A binder for this site on very short patch repair endonuclease has to cover exposed nonpolar side chains while accommodating the charged and polar groups around them. The surface spans helices and a strand, and it carries both positive and negative charges.

Target sequence: MADCFTVEKRSRIMASIKAKDTKAELIVRRYLFRQGFRFRVNDVRLVGRPDIVLPKYKSVIFIHGCFWHAHQGCKYFTMPRTNREFWERKLQKNRERDQKVCARLLSLGYNVFIVWECELSPPKKREETLQGLVNEIWNSD

Starting binder, a 65-residue helical miniprotein: DRELRALIQTVRRLLFEAYERMVYHVRRARAHGWAPRPKGEYLAAKARFHAIKRIFQEVERLLAQ

Every structure and outcome here came from computation, not from an assay. Each variant was made from the best design up to that point, called the parent sequence.

## Variant 1: p.Phe16His

Phe16, in the binder's first helix, rested against target Gln99, Cys102 and Ile114. With p.Phe16His, the binder was predicted to bind the target less tightly. It could not be placed reliably, but a polar imidazole may have suited this largely nonpolar patch poorly.

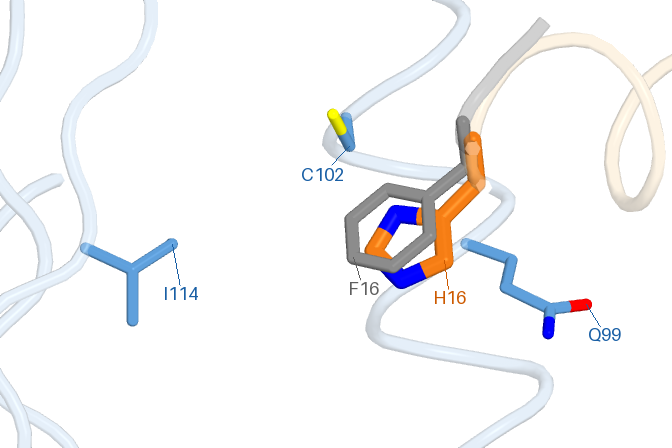
Binder p.Phe16His beside target Gln99, Cys102 and Ile114, with the old side chain gray, the new one orange and target residues blue. Here and below, any dashes link polar atoms that lie close in one sampled model; a bond that most other predictions lack is treated as absent in the text.

## Variant 2: p.Arg27Asn

Further along that helix, Arg27 lay against target Glu136 and formed a salt bridge with it. After p.Arg27Asn, the predicted affinity was much lower. No dependable structure emerged, though short, neutral asparagine presumably could not replace the charge pair.

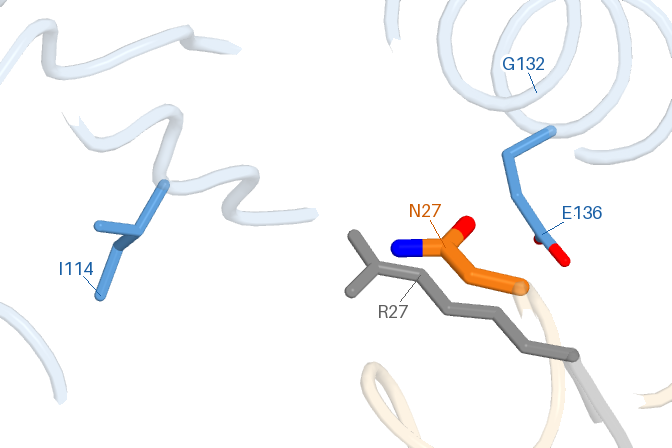
Binder p.Arg27Asn with target Ile114, Gly132 and Glu136.

## Variant 3: p.Lys53Phe and p.Glu60Trp

In the binder's second helix, Lys53 grazed target Leu106, while Glu60 made a salt bridge to target Arg104 and a hydrogen bond to target Ser107. Built from the parent sequence, the variant with p.Lys53Phe and p.Glu60Trp was predicted to be the weaker binder by far. Its placement was uncertain, and neither bulky aromatic could be blamed individually.

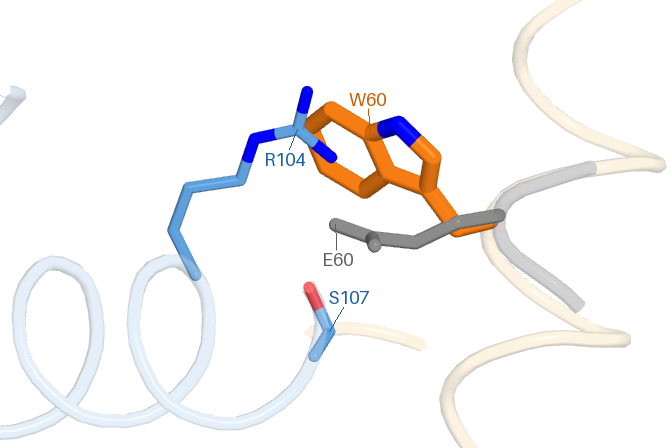
Binder p.Glu60Trp near target Arg104 and Ser107, with the variant overlaid on the parent's pose.

## Variant 4: p.Val23Arg

Val23, in the binder's first helix, only just reached target Glu136. Benchmarked against the parent sequence, the p.Val23Arg variant ranked far higher for predicted binding. Arg23 lay against target Phe113 and formed a salt bridge with Glu136, so both its length and its charge probably helped. This variant became the parent sequence.

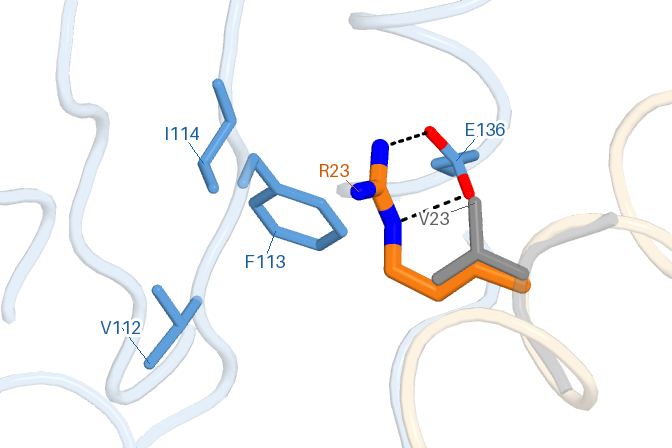
Binder p.Val23Arg among target Val112, Phe113, Ile114 and Glu136.

## Variant 5: p.Ile8Glu

Ile8, early in the binder's first helix, had no consistent partner on the target. The p.Ile8Glu variant was predicted to be a worse binder than the parent sequence.

Glu8 found no partner either, but other contacts shifted. Binder Val26 met target Glu136, while binder Gln9 and Arg13 let go of target Gln99, and Gln9 also left target Glu96. The cost may therefore have been indirect.

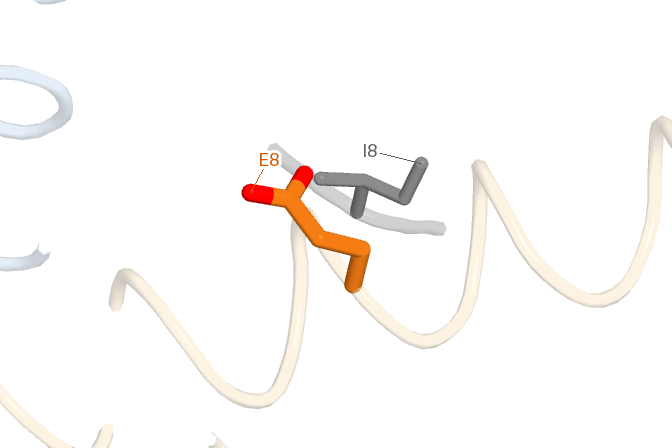
Binder p.Ile8Glu, with no target residue close enough to draw.

## Variant 6: p.Arg27Ala

With Arg23 in place, binder Arg27 still leaned on target Glu136. With p.Arg27Ala, the binder was expected to hold the target less tightly. Alanine scarcely reached Glu136, suggesting, as asparagine had, that this position benefited from a long, basic side chain.

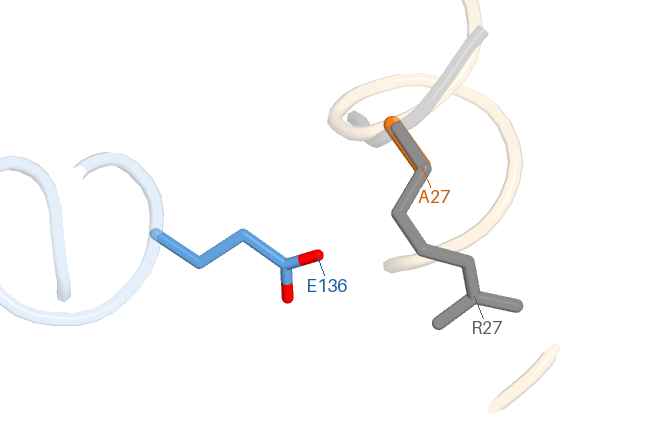
Binder p.Arg27Ala opposite target Glu136.

## Variant 7: p.Glu20Ile

Glu20, in the binder's first helix, brushed target Ile114. After p.Glu20Ile, the computed affinity was lower. Ile20 made no lasting contact despite that nonpolar neighbor, and so small a change in contacts did not explain the decline.

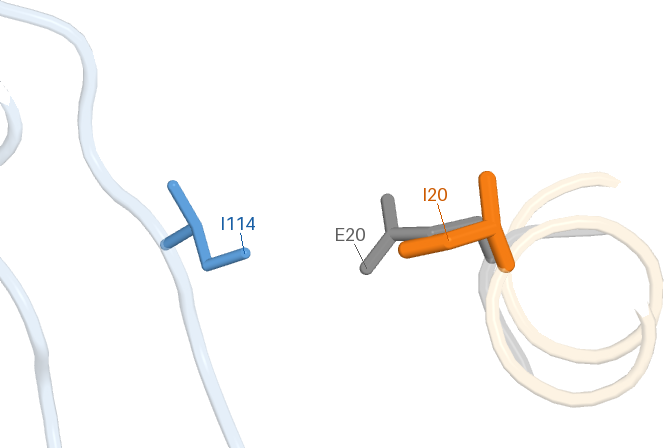
Binder p.Glu20Ile near target Ile114.

## Variant 8: p.Glu20Asp

The p.Glu20Asp substitution shortened the same glutamate beside target Ile114 while keeping its charge. The variant was predicted to be neither stronger nor weaker than the parent sequence, which was retained. Aspartate also lacked a stable contact, so charge or polarity may have mattered more here than touching the target.

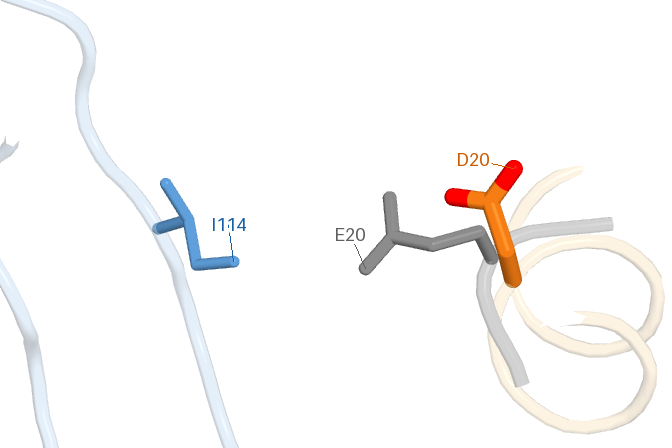
Binder p.Glu20Asp near target Ile114.

## Variant 9: p.His50Glu

His50, in the binder's second helix, did not consistently touch the target. Set against the parent sequence, the p.His50Glu variant ranked about equally for predicted binding. Glu50 was similarly unengaged, as would fit a peripheral position, and it was not carried forward.

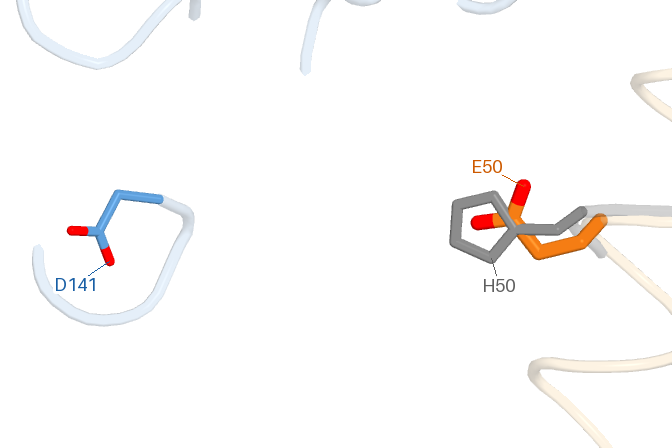
Binder p.His50Glu with target Asp141.

## Variant 10: p.Arg30Leu and p.Phe49Leu

Arg30 in the binder's first helix skimmed target Asn135 and Asn139, and Phe49 in its second pressed on target Leu106. The variant carrying p.Arg30Leu and p.Phe49Leu was modelled as a far worse binder than the parent sequence.

Leu30 settled against target Asn135, Glu136 and Asn139, but Leu49 lost hold of Leu106. Binder Gln57 and Glu60 also lost their hydrogen bonds to target Ser107. A loosened second helix may have outweighed the new packing, although neither substitution was tested alone.

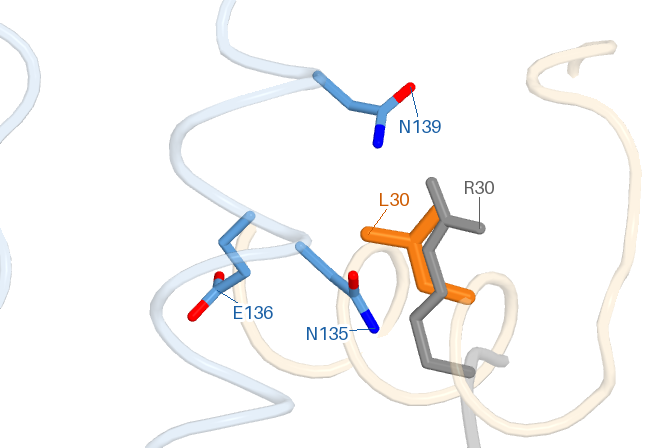
Binder p.Arg30Leu beside target Asn135, Glu136 and Asn139.

## Variant 11: p.Ile8Glu and p.Phe16Val

Binder Ile8 had no regular contact, whereas Phe16 covered target Gln99, Cys102 and Ile114. With p.Ile8Glu and p.Phe16Val, the binder was predicted to bind more tightly, and both entered the parent sequence.

Val16 kept target Gln99 and Cys102 and exchanged Ile114 for Ala103. Glu8 remained unpartnered, and binder Gln9 and Arg13 lost the same contacts as in variant 5. Since p.Ile8Glu alone had ranked lower, the gain pointed to valine, at least alongside Glu8. Being smaller than phenylalanine and less polar than histidine, it may have fitted the target helix better.

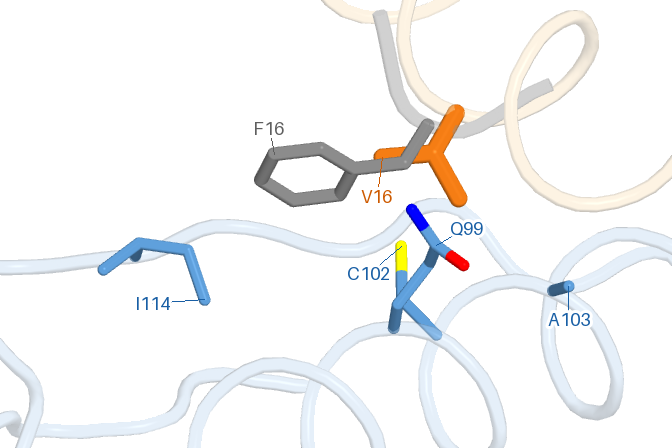
Binder p.Phe16Val among target Gln99, Cys102, Ala103 and Ile114.

## Variant 12: p.Arg27Leu and p.Phe56Asp

In the new parent sequence, Arg27 formed a salt bridge with target Glu136, and second-helix Phe56 lay over target Ala103 and Ser107. After p.Arg27Leu and p.Phe56Asp, the predicted affinity was far lower. The complex could not be modelled with confidence. Losing a charge pair, putting a carboxylate against a small nonpolar surface, or both could have been responsible.

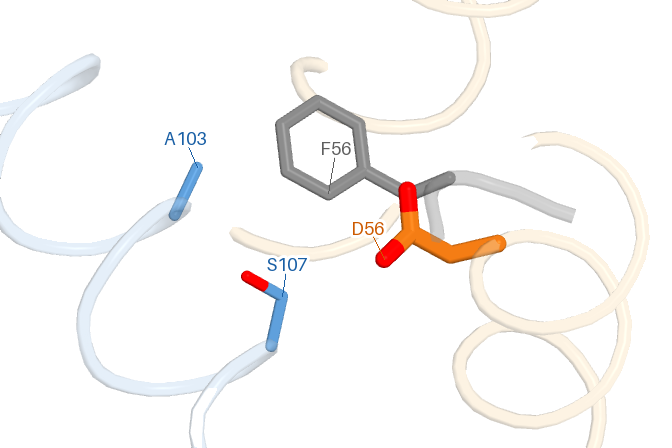
Binder p.Phe56Asp with target Ala103 and Ser107.

## Variant 13: p.Arg12Lys

Arg12, in the binder's first helix, touched target Gln99, Ala103 and the similarly charged Lys100, and hydrogen-bonded to Gln99. The p.Arg12Lys variant, built from the parent sequence, was computed to be the weaker binder. Lysine stayed against Lys100 and Ala103 but lost Gln99. Because the charge was unchanged, arginine's reach and hydrogen bonding probably made the difference.

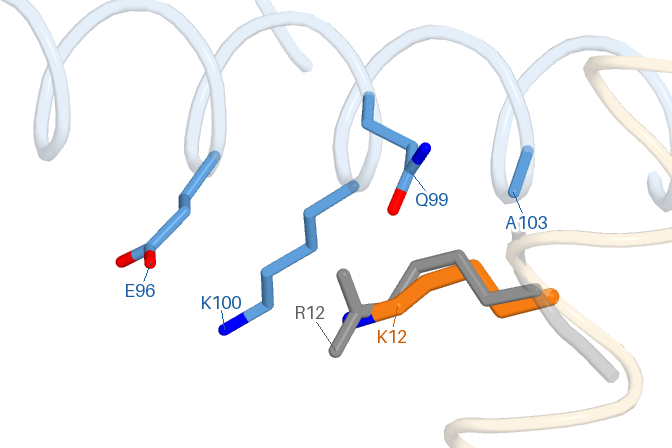
Binder p.Arg12Lys among target Glu96, Gln99, Lys100 and Ala103.

## Variant 14: p.Phe49Leu and p.Gln57Leu

On the binder's second helix, Phe49 contacted target Leu106, while Gln57 rested on target Ser107 and hydrogen-bonded to its backbone. Compared with the parent sequence, the variant with p.Phe49Leu and p.Gln57Leu ranked far lower for predicted binding.

Leu49 again fell out of contact, and Leu57 touched Ser107 without the hydrogen bond. Binder Glu60 lost its own bond to that serine, while binder Lys53 left it to bond with the backbone of target Leu106. Both variants containing Leu49 had now fared badly, which cast suspicion on it without isolating it.

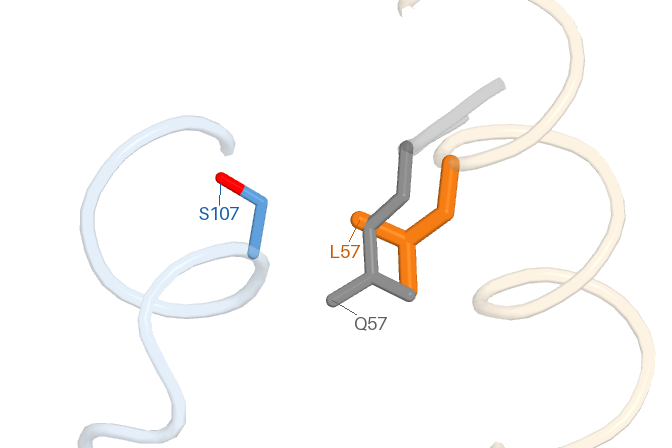
Binder p.Gln57Leu beside target Ser107.

## Variant 15: p.Glu60Tyr

Binder Glu60 paired with target Arg104 and hydrogen-bonded to target Ser107. The p.Glu60Tyr variant was predicted to be about as good a binder as the parent sequence, and it was not adopted. Tyrosine gave up both polar interactions and lay against Arg104, which perhaps compensated. An aromatic ring here was thus not enough in itself to explain variant 3.

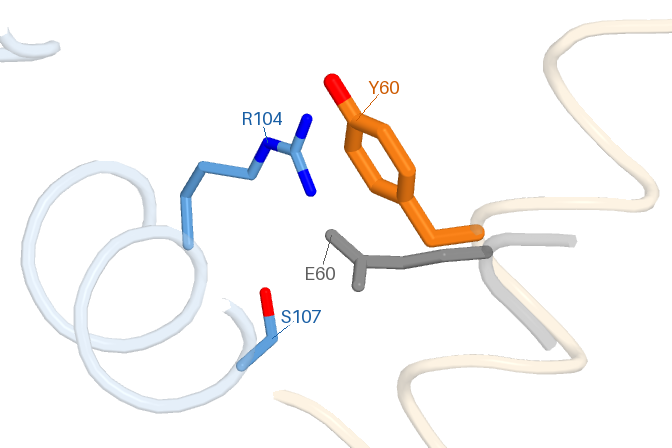
Binder p.Glu60Tyr with target Arg104 and Ser107.

## Variant 16: p.Tyr19Met

Tyr19, in the binder's first helix, sat against target Leu106 and Val112 and hydrogen-bonded to the Val112 backbone. With p.Tyr19Met, the binder was expected to bind about as tightly, so the parent sequence stood.

Methionine lost the hydrogen bond but kept both neighbors and added target Cys102. Among other shifts, binder Lys53 met target Leu106, while binder Val16 and Arg27 lost packing against target Ala103 and Glu136, respectively. Flexible nonpolar coverage may have made up for the missing bond.

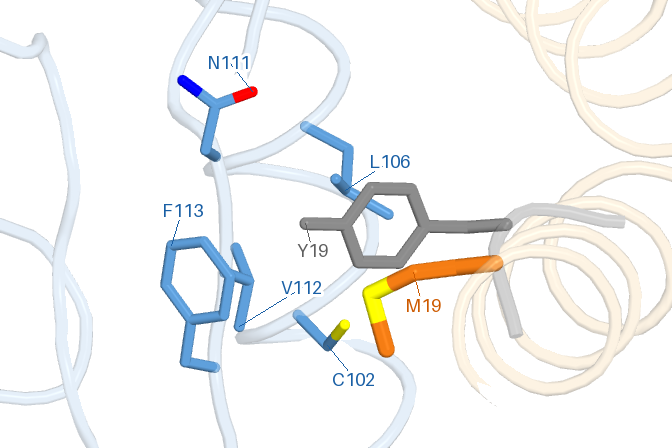
Binder p.Tyr19Met among target Cys102, Leu106, Asn111, Val112 and Phe113.

## The resulting design

The best design combined p.Ile8Glu, p.Phe16Val and p.Val23Arg. It ranked far above the start for predicted binding, and its interface was modelled with confidence.

Final sequence: DRELRALEQTVRRLLVEAYERMRYHVRRARAHGWAPRPKGEYLAAKARFHAIKRIFQEVERLLAQ

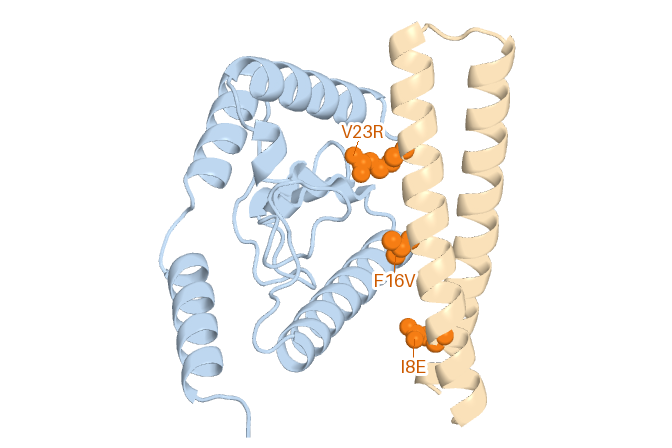
The whole final complex, with the target pale blue, the binder pale orange and side chains that differ from the start as orange spheres.

## What this target wants

On the binder's first helix, the predictions favored arginines flanking a nonpolar center. Arg23 and Arg27 paired with target Glu136, and Arg12 reached target Gln99. Between them, binder Leu15, a compact Val16 and either tyrosine or methionine at 19 covered the patch around target Cys102, Ala103, Leu106 and Val112.

On the second helix, the favored designs kept Phe49 against target Leu106, and Phe56 and Gln57 around target Ser107, although these positions were only changed in paired substitutions. Binder position 60 accepted glutamate or tyrosine, and position 50 histidine or glutamate.

The predictions argued against shortening Arg27, and against lysine at binder position 12, histidine at 16, isoleucine at 20, or Glu8 without Val16. They also disfavored combinations that stripped the second helix of its aromatic packing and its hydrogen bonds to target Ser107.